# Mutating a nanobody against the cyclin-dependent kinases regulatory subunit

The target is the cyclin-dependent kinases regulatory subunit from Dikarya: MSFRGRQLTDSERVRVFEFQDSIHYSPRYSDDEYEYRHVMLPKAMLKVIPSDYFNSETGTLRILTEDEWRGLGITQSLGWEHYEIHAPEPHILLFKRPVNFGQ

The starting nanobody, numbered sequentially along its chain: EVQLLESGGGLVQPGGSLRLSCAASGFISEYDIMSWVRQAPGKGPEWVSGIFEVLRKTYYARSVKGRFTISRDNSKNTLYLQMNSLRAEDTAVYYCARDIWSRGDDDDDVEGYYRGQGTLVTVSS

In silico complex, binder last:
Amino acid sequence: MSFRGRQLTDSERVRVFEFQDSIHYSPRYSDDEYEYRHVMLPKAMLKVIPSDYFNSETGTLRILTEDEWRGLGITQSLGWEHYEIHAPEPHILLFKRPVNFGQ
Amino acid sequence: EVQLLESGGGLVQPGGSLRLSCAASGFISEYDIMSWVRQAPGKGPEWVSGIFEVLRKTYYARSVKGRFTISRDNSKNTLYLQMNSLRAEDTAVYYCARDIWSRGDDDDDVEGYYRGQGTLVTVSS
Repeated sequence: MSFRGRQLTDSERVRVFEFQDSIHYSPRYSDDEYEYRHVMLPKAMLKVIPSDYFNSETGTLRILTEDEWRGLGITQSLGWEHYEIHAPEPHILLFKRPVNFGQ
Repeated sequence: EVQLLESGGGLVQPGGSLRLSCAASGFISEYDIMSWVRQAPGKGPEWVSGIFEVLRKTYYARSVKGRFTISRDNSKNTLYLQMNSLRAEDTAVYYCARDIWSRGDDDDDVEGYYRGQGTLVTVSS
């Protein structure tokens, strides 16, 4: 069992991390059960993300593990789960965590 | 320079309804997250609702969920808040806001927003 997912090589990491300062983070939004946050990658960054991070049939990012999306340079606290893919906007990742996380 | 102008506030009885509008004078991208924030007398700002139109996602504070509906008409550059089943606790100045995306690392949730001057909603019998 490997919940860490596919790790970037050193050369892939260098290319991906050139975009780290251009990653944008939305405010947190909540309902009764979850907090939500959206992370927007620069569109050019998609060109350097390895192809096996994508669903070849839809052309969008697949659901990434925590180690995988942290490896892309996304920095956020514990408990966030990449949970939904929005095909028209593949550069936007949707995250959620329980509203009472850490309690 | 984008300016936001709220309208539609007024005096309404408990249980009543109002629809607020927010006209933007300038470009608002469908990638912008738009929101409503309210401020009751003597209290700090309270986030009410948000819409991320390009993803068709809407969010509501627990206190208004099921009673308020946010919507956006990008062709008219206008944001709406339909408020039903109003209560005295909904009395506040309501602000239309464009949320600022952060570039911080870690849990830097220091968020700003651009807002208008607000529209007063008073719920009283």

All structures and binding effects here are computed predictions, not measurements.

## Phe52→Leu + Ser102→Thr

In the binder's CDR2, Phe52 rests against target His38 and Ile92, while Ser102 in CDR3 shares a backbone hydrogen bond with target Tyr25. The binder bearing leucine and threonine at these positions is predicted to engage the target less tightly than the starting design, which remains the incumbent, our best so far.

The mutant has no reliable bound structure. Leucine may cover less surface than the ring, or threonine may disturb the backbone pairing, but we cannot separate their effects.

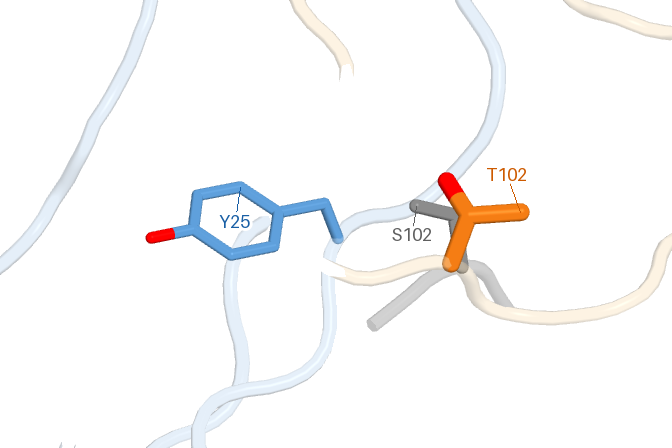
Ser102→Thr beside target Tyr25, with the old side chain gray, the new one orange and the target blue. Dashes in these pictures mark polar contacts in a single prediction; the discussion ignores those that don't recur across predictions.

## Phe52→Gly

This mutation removes the binder side chain that meets target His38 and Ile92. Phe52→Gly is expected to weaken binding. The resulting complex is too uncertain to inspect, but glycine probably leaves a cavity and makes the backbone more flexible.

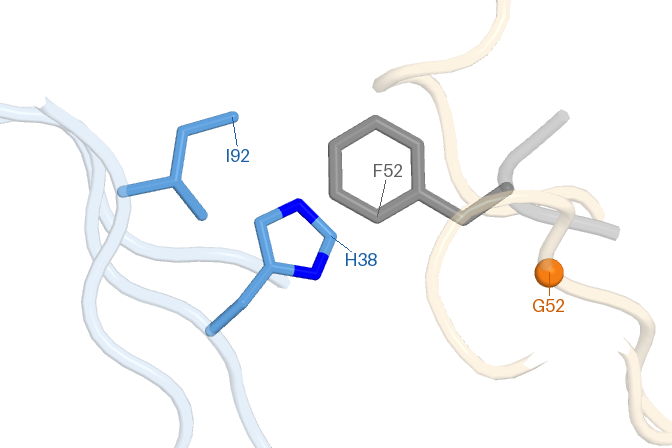
Phe52→Gly with target His38 and Ile92.

## Asp99→Val

Binder Asp99, in CDR3, touches target Pro27 and hydrogen-bonds to target Tyr29. Given valine here, the mutant is expected to fall short of the incumbent in binding. Its placement is unresolved, but valine's side chain cannot accept a hydrogen bond, a plausible cause of the loss.

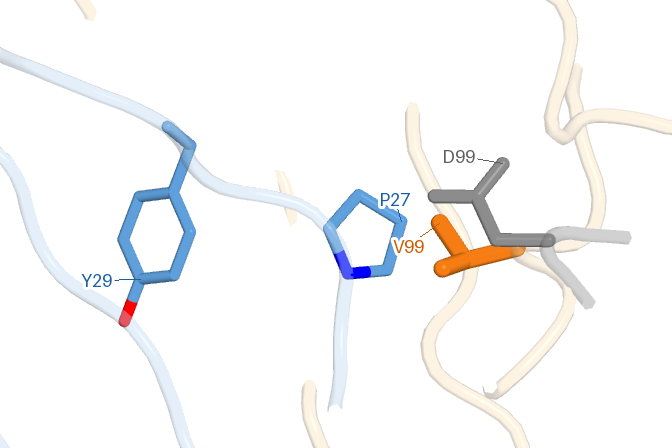
Asp99→Val with target Pro27 and Tyr29.

## Tyr31→Asp

Tyr31, in the binder's CDR1, lies against target Glu89, His91 and Ile92 and hydrogen-bonds to the glutamate. With aspartate instead, the binder is predicted to hold the target less tightly than the incumbent does. No dependable contacts emerge. Aspartate gives up the ring's surface and may also repel target Glu89.

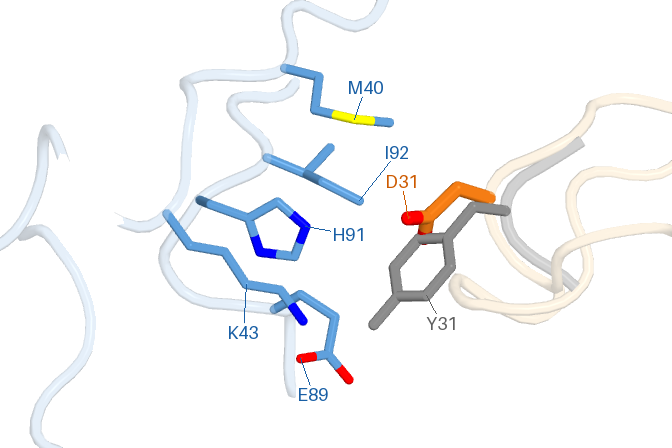
Tyr31→Asp with target Glu89, His91 and Ile92.

## Tyr59→Trp + Asp109→Gly

Binder Tyr59, in CDR2, sits among target Tyr29, Tyr36 and His38, hydrogen-bonding to the last. Asp109, in CDR3, forms a salt bridge with target Arg28. Together, the mutations are expected to weaken binding. Without a trustworthy structure, we can only suspect that tryptophan crowds its neighbors, that glycine sacrifices useful charge, or both.

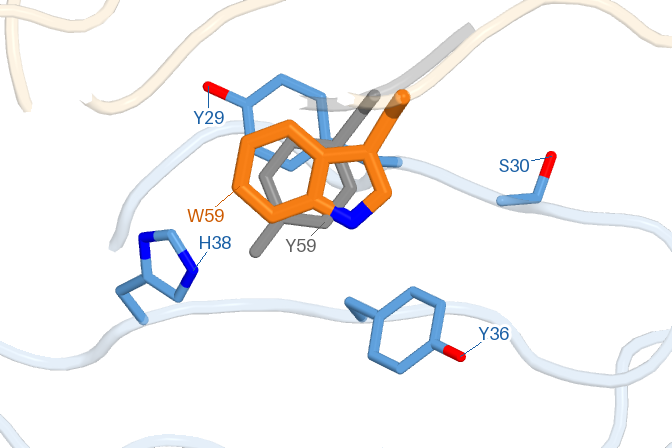
Tyr59→Trp with target Tyr29, Tyr36 and His38.

## Tyr31→His + Asp107→Leu

Binder Tyr31 covers target Glu89, His91 and Ile92, and Asp107 in CDR3 hydrogen-bonds to target Ser77. Given histidine and leucine, the mutant is expected to trail the incumbent in binding. How it would sit is unclear. Histidine has a shorter reach than tyrosine and leucine lacks a polar group, so either could be responsible.

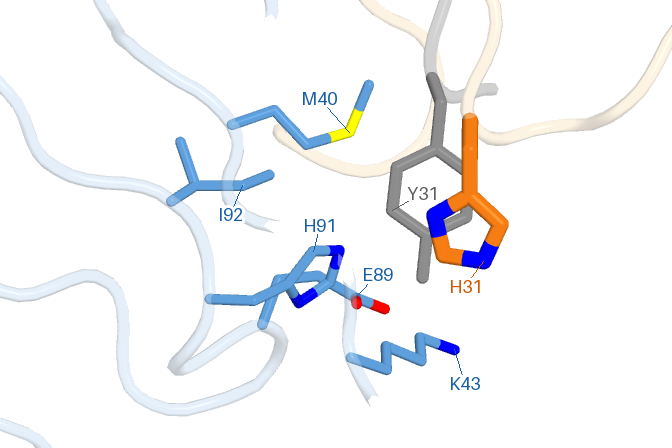
Tyr31→His with target Glu89, His91 and Ile92.

## Lys57→Ile + Arg103→Ser

Binder Lys57, in CDR2, makes a salt bridge with target Glu84, and Arg103, in CDR3, leans on target His24. The binder bearing both mutations is predicted to engage the target far more tightly than the incumbent does, and both are carried forward.

Ser103 still touches target His24. Ile57 now meets target Ile85, as does binder Leu55, which leaves target His86 and Ile92. Binder Val54 also loses a backbone hydrogen bond to target His86. The new hydrophobic cluster probably outweighs the lost polar contacts, though this mutant alone cannot divide the credit.

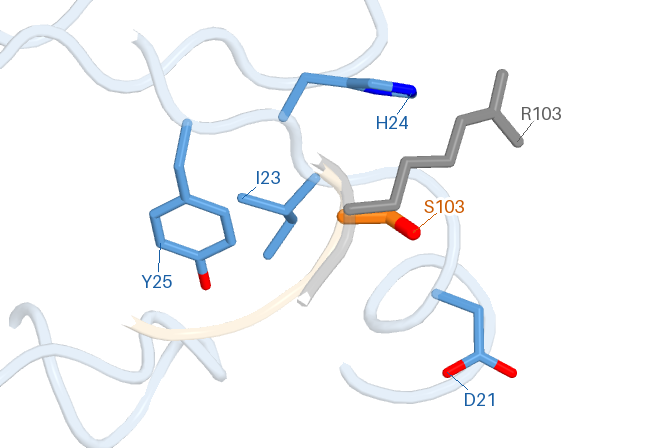
Arg103→Ser with target Asp21, Ile23, His24 and Tyr25.

## Ile57→Lys + Asp105→Gly

Binder Ile57 contacts target Ile85, while Asp105, in CDR3, only grazes target Thr75 and Gln76. This pair of mutations is expected to weaken binding.

Lys57 regains its bridge to target Glu84, and binder Val54 and Leu55 resume their earlier contacts, leaving target Ile85. Gly105 stays at the fringe. Breaking the hydrophobic cluster is a likely cause, although glycine's share is unknown.

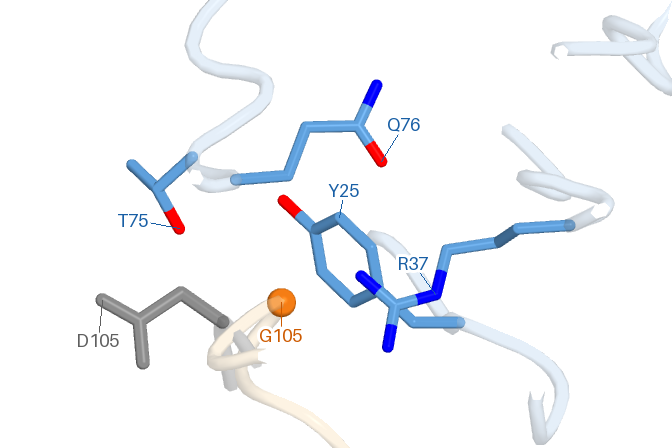
Asp105→Gly with target Tyr25, Thr75 and Gln76.

## Ser102→Ala + Glu111→Asp

In the incumbent's CDR3, Ser102 pairs its backbone with target Tyr25, and Glu111 forms a salt bridge with target Arg28. Given both mutations, the binder is expected to fall far short of the incumbent in binding.

No convincing complex is predicted, and the old contacts do not explain so large a drop: alanine keeps the backbone groups, and aspartate keeps the charge, though with less reach.

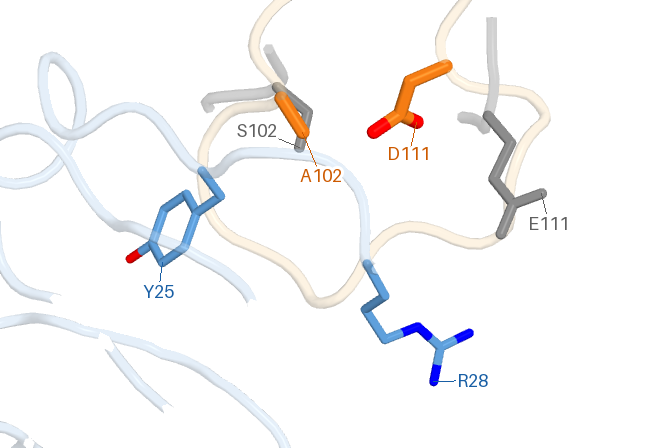
Ser102→Ala + Glu111→Asp with target Tyr25 and Arg28.

## Tyr31→Leu + Trp101→Gln

Binder Tyr31 now touches target Met40, His91 and Ile92. Trp101, in CDR3, spans target His24, Tyr25, Ser26, His38, Val39 and Met40. The doubly mutated binder is predicted to engage the target far less tightly than the incumbent does.

Its bound position is uncertain. Leucine and glutamine probably cannot replace the broad surfaces of these aromatic residues, but their separate costs are unknown.

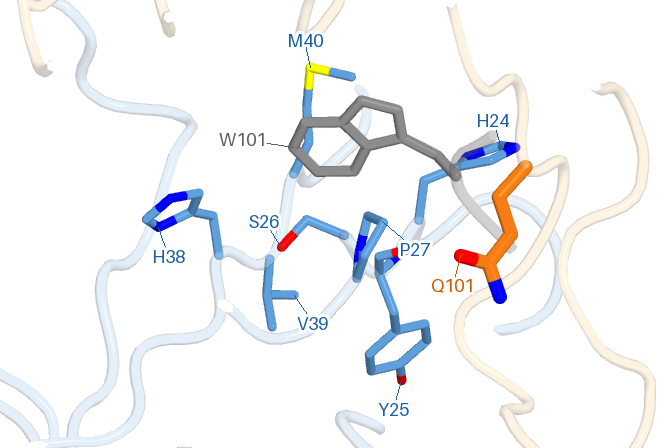
Trp101→Gln, overlaid on the incumbent's pose, with target His24, Tyr25, His38 and Met40.

## Glu111→Tyr

Here binder Glu111, the charge partner of target Arg28, becomes a neutral aromatic residue. Glu111→Tyr is expected to improve binding, and it joins Ile57 and Ser103 in the incumbent.

Tyr111 settles against target Pro27. Aromatic rings pack well against proline, and this may be worth more than a salt bridge that competes with water.

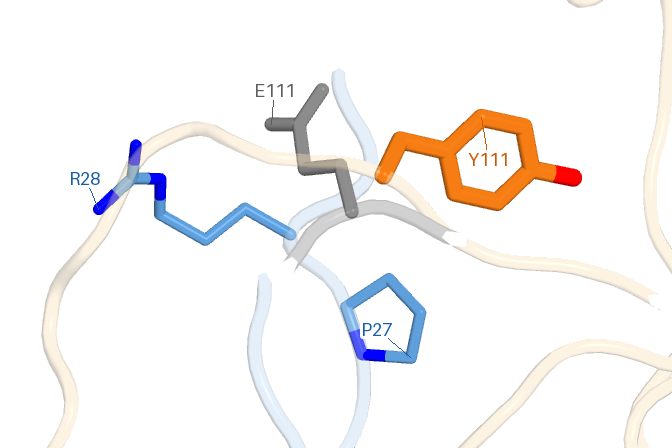
Glu111→Tyr with target Pro27 and Arg28.

## Ile57→Lys

Binder Ile57 now only brushes target Ile85 and Leu94. Given lysine here and no other change, the mutant is expected to bind far more weakly than the incumbent.

The bridge to target Glu84 returns. Binder Leu55 abandons target Ile85 and Pro88 for His86, and binder Glu30 ends up near the like charge of target Glu89. This isolates position 57 and suggests that isoleucine helps largely through how it lets its neighbors sit.

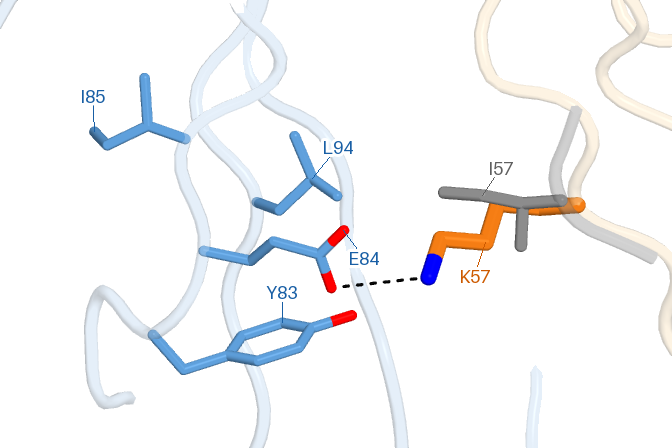
Ile57→Lys with target Glu84, Ile85 and Leu94.

## Asp107→Glu

Binder Asp107 now makes only glancing contact with target Arg37. The binder bearing the longer glutamate is predicted to engage the target less tightly than the incumbent does.

Yet Glu107 gains a salt bridge with target Arg28 and hydrogen bonds to target Arg28 and Ser77, while binder Asp106 and Asp109 gain contacts too. These contacts do not explain the result, so beware of judging a design by adding up its polar bonds.

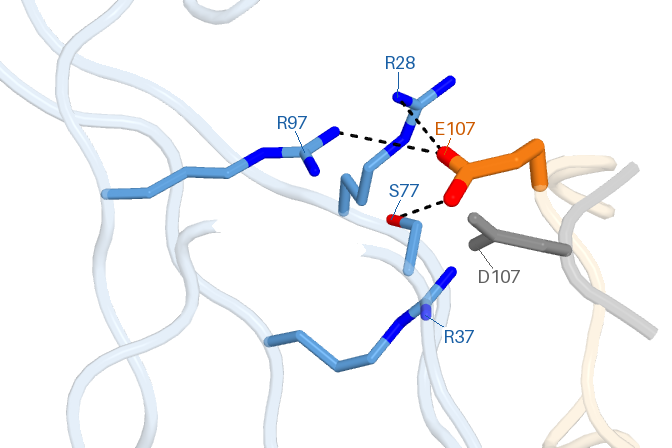
Asp107→Glu with target Arg28, Arg37 and Ser77.

## Val54→Glu + Asp107→Tyr

Binder Val54, in CDR2, rests on target Glu89, while Asp107 just reaches target Arg37. The two mutations are expected to weaken binding greatly.

There is no reliable structure to examine. Glu54 would plausibly repel target Glu89, though a bulky tyrosine might also disturb CDR3.

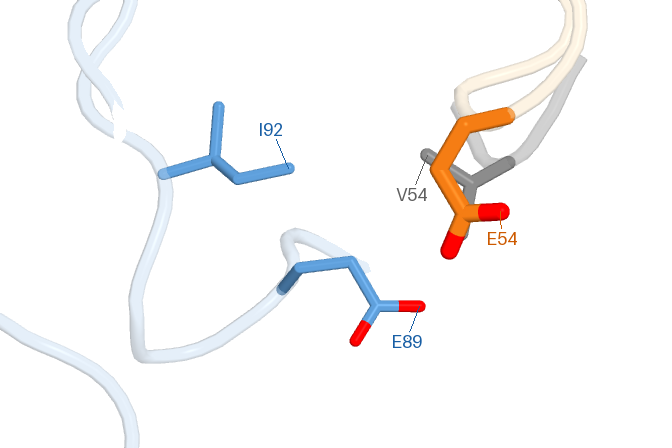
Val54→Glu with target Glu89 and Ile92.

## Tyr59→Ile + Asp105→Ile

Binder Tyr59 touches target Tyr29, Tyr36 and His38 and hydrogen-bonds to the histidine, while Asp105 skims target Thr75. Given isoleucine at both positions, the mutant is expected to surpass the incumbent in binding, so both are kept.

Ile59 retains the two target tyrosines but loses His38, and Ile105 remains peripheral. Binder Leu55 regains target Ile92, and binder Lys65 bridges to target Asp31. Salt bridges from binder Arg62 and Asp109 to target Asp32 and Arg28, respectively, disappear. A compact residue at 59 may let the surfaces settle together, but neither mutation is tested alone.

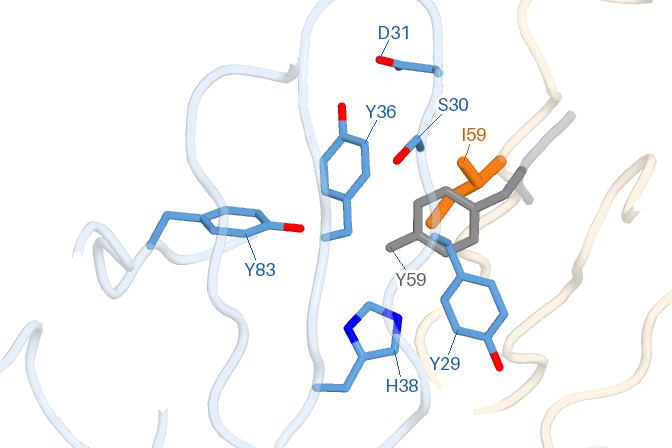
Tyr59→Ile with target Tyr29, Asp31, Tyr36 and His38.

## Tyr31→Thr + Val54→Tyr

Binder Tyr31 hydrogen-bonds to target Glu89 and lies against target His91 and Ile92. Binder Val54 touches the same glutamate. With both mutations, the binder is predicted to engage the target far less tightly than the incumbent does.

The mutant cannot be placed with confidence. Threonine is probably too short to stand in for the ring, and tyrosine at 54 may crowd the target loop.

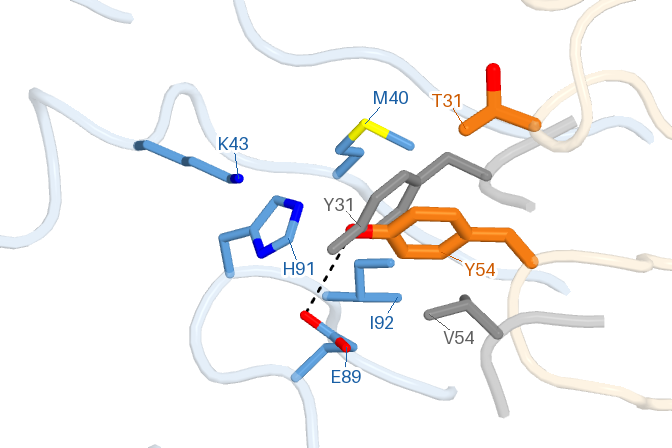
Tyr31→Thr + Val54→Tyr with target Glu89, His91 and Ile92.

## What this target wants from a binder

The best design carries Lys57→Ile + Tyr59→Ile + Arg103→Ser + Asp105→Ile + Glu111→Tyr. Its complex is confidently modelled, and it is predicted to bind far better than the start.

Its sequence: EVQLLESGGGLVQPGGSLRLSCAASGFISEYDIMSWVRQAPGKGPEWVSGIFEVLRITIYARSVKGRFTISRDNSKNTLYLQMNSLRAEDTAVYYCARDIWSSGIDDDDVYGYYRGQGTLVTVSS

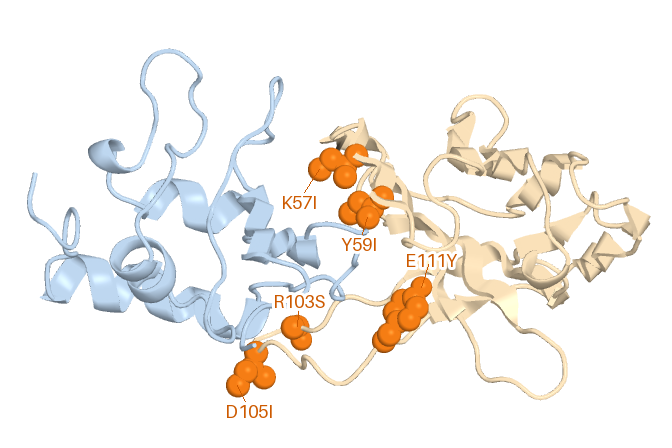
The final complex, with the target pale blue, the binder pale orange and the mutated side chains as orange spheres.

The predictions favor an aromatic core of binder Tyr31, Phe52 and Trp101 over the target surface around His38, Met40 and Ile92. Single mutations support the first two, while the case for Trp101 rests on its broad contacts and a double mutant. Beside this core they favor aliphatic side chains: Leu55 and Ile57 against target Ile85 and Leu94, and, less certainly, Val54 against target Glu89 and Ile59 against target Tyr29 and Tyr36.

In CDR3, they favor a hydrogen-bond acceptor at 99 for target Tyr29 and a ring at 111 for target Pro27. The best design also keeps Ser102's backbone paired with target Tyr25, and its acidic Asp106 and Asp108 meet target Arg37 and Arg28, though neither acid is tested.

The predictions argue against shrinking the core aromatics, placing acids beside target Glu89 or lengthening binder Asp107. They also strongly disfavor lysine at 57, where a salt bridge appears to be a poor exchange for hydrophobic packing.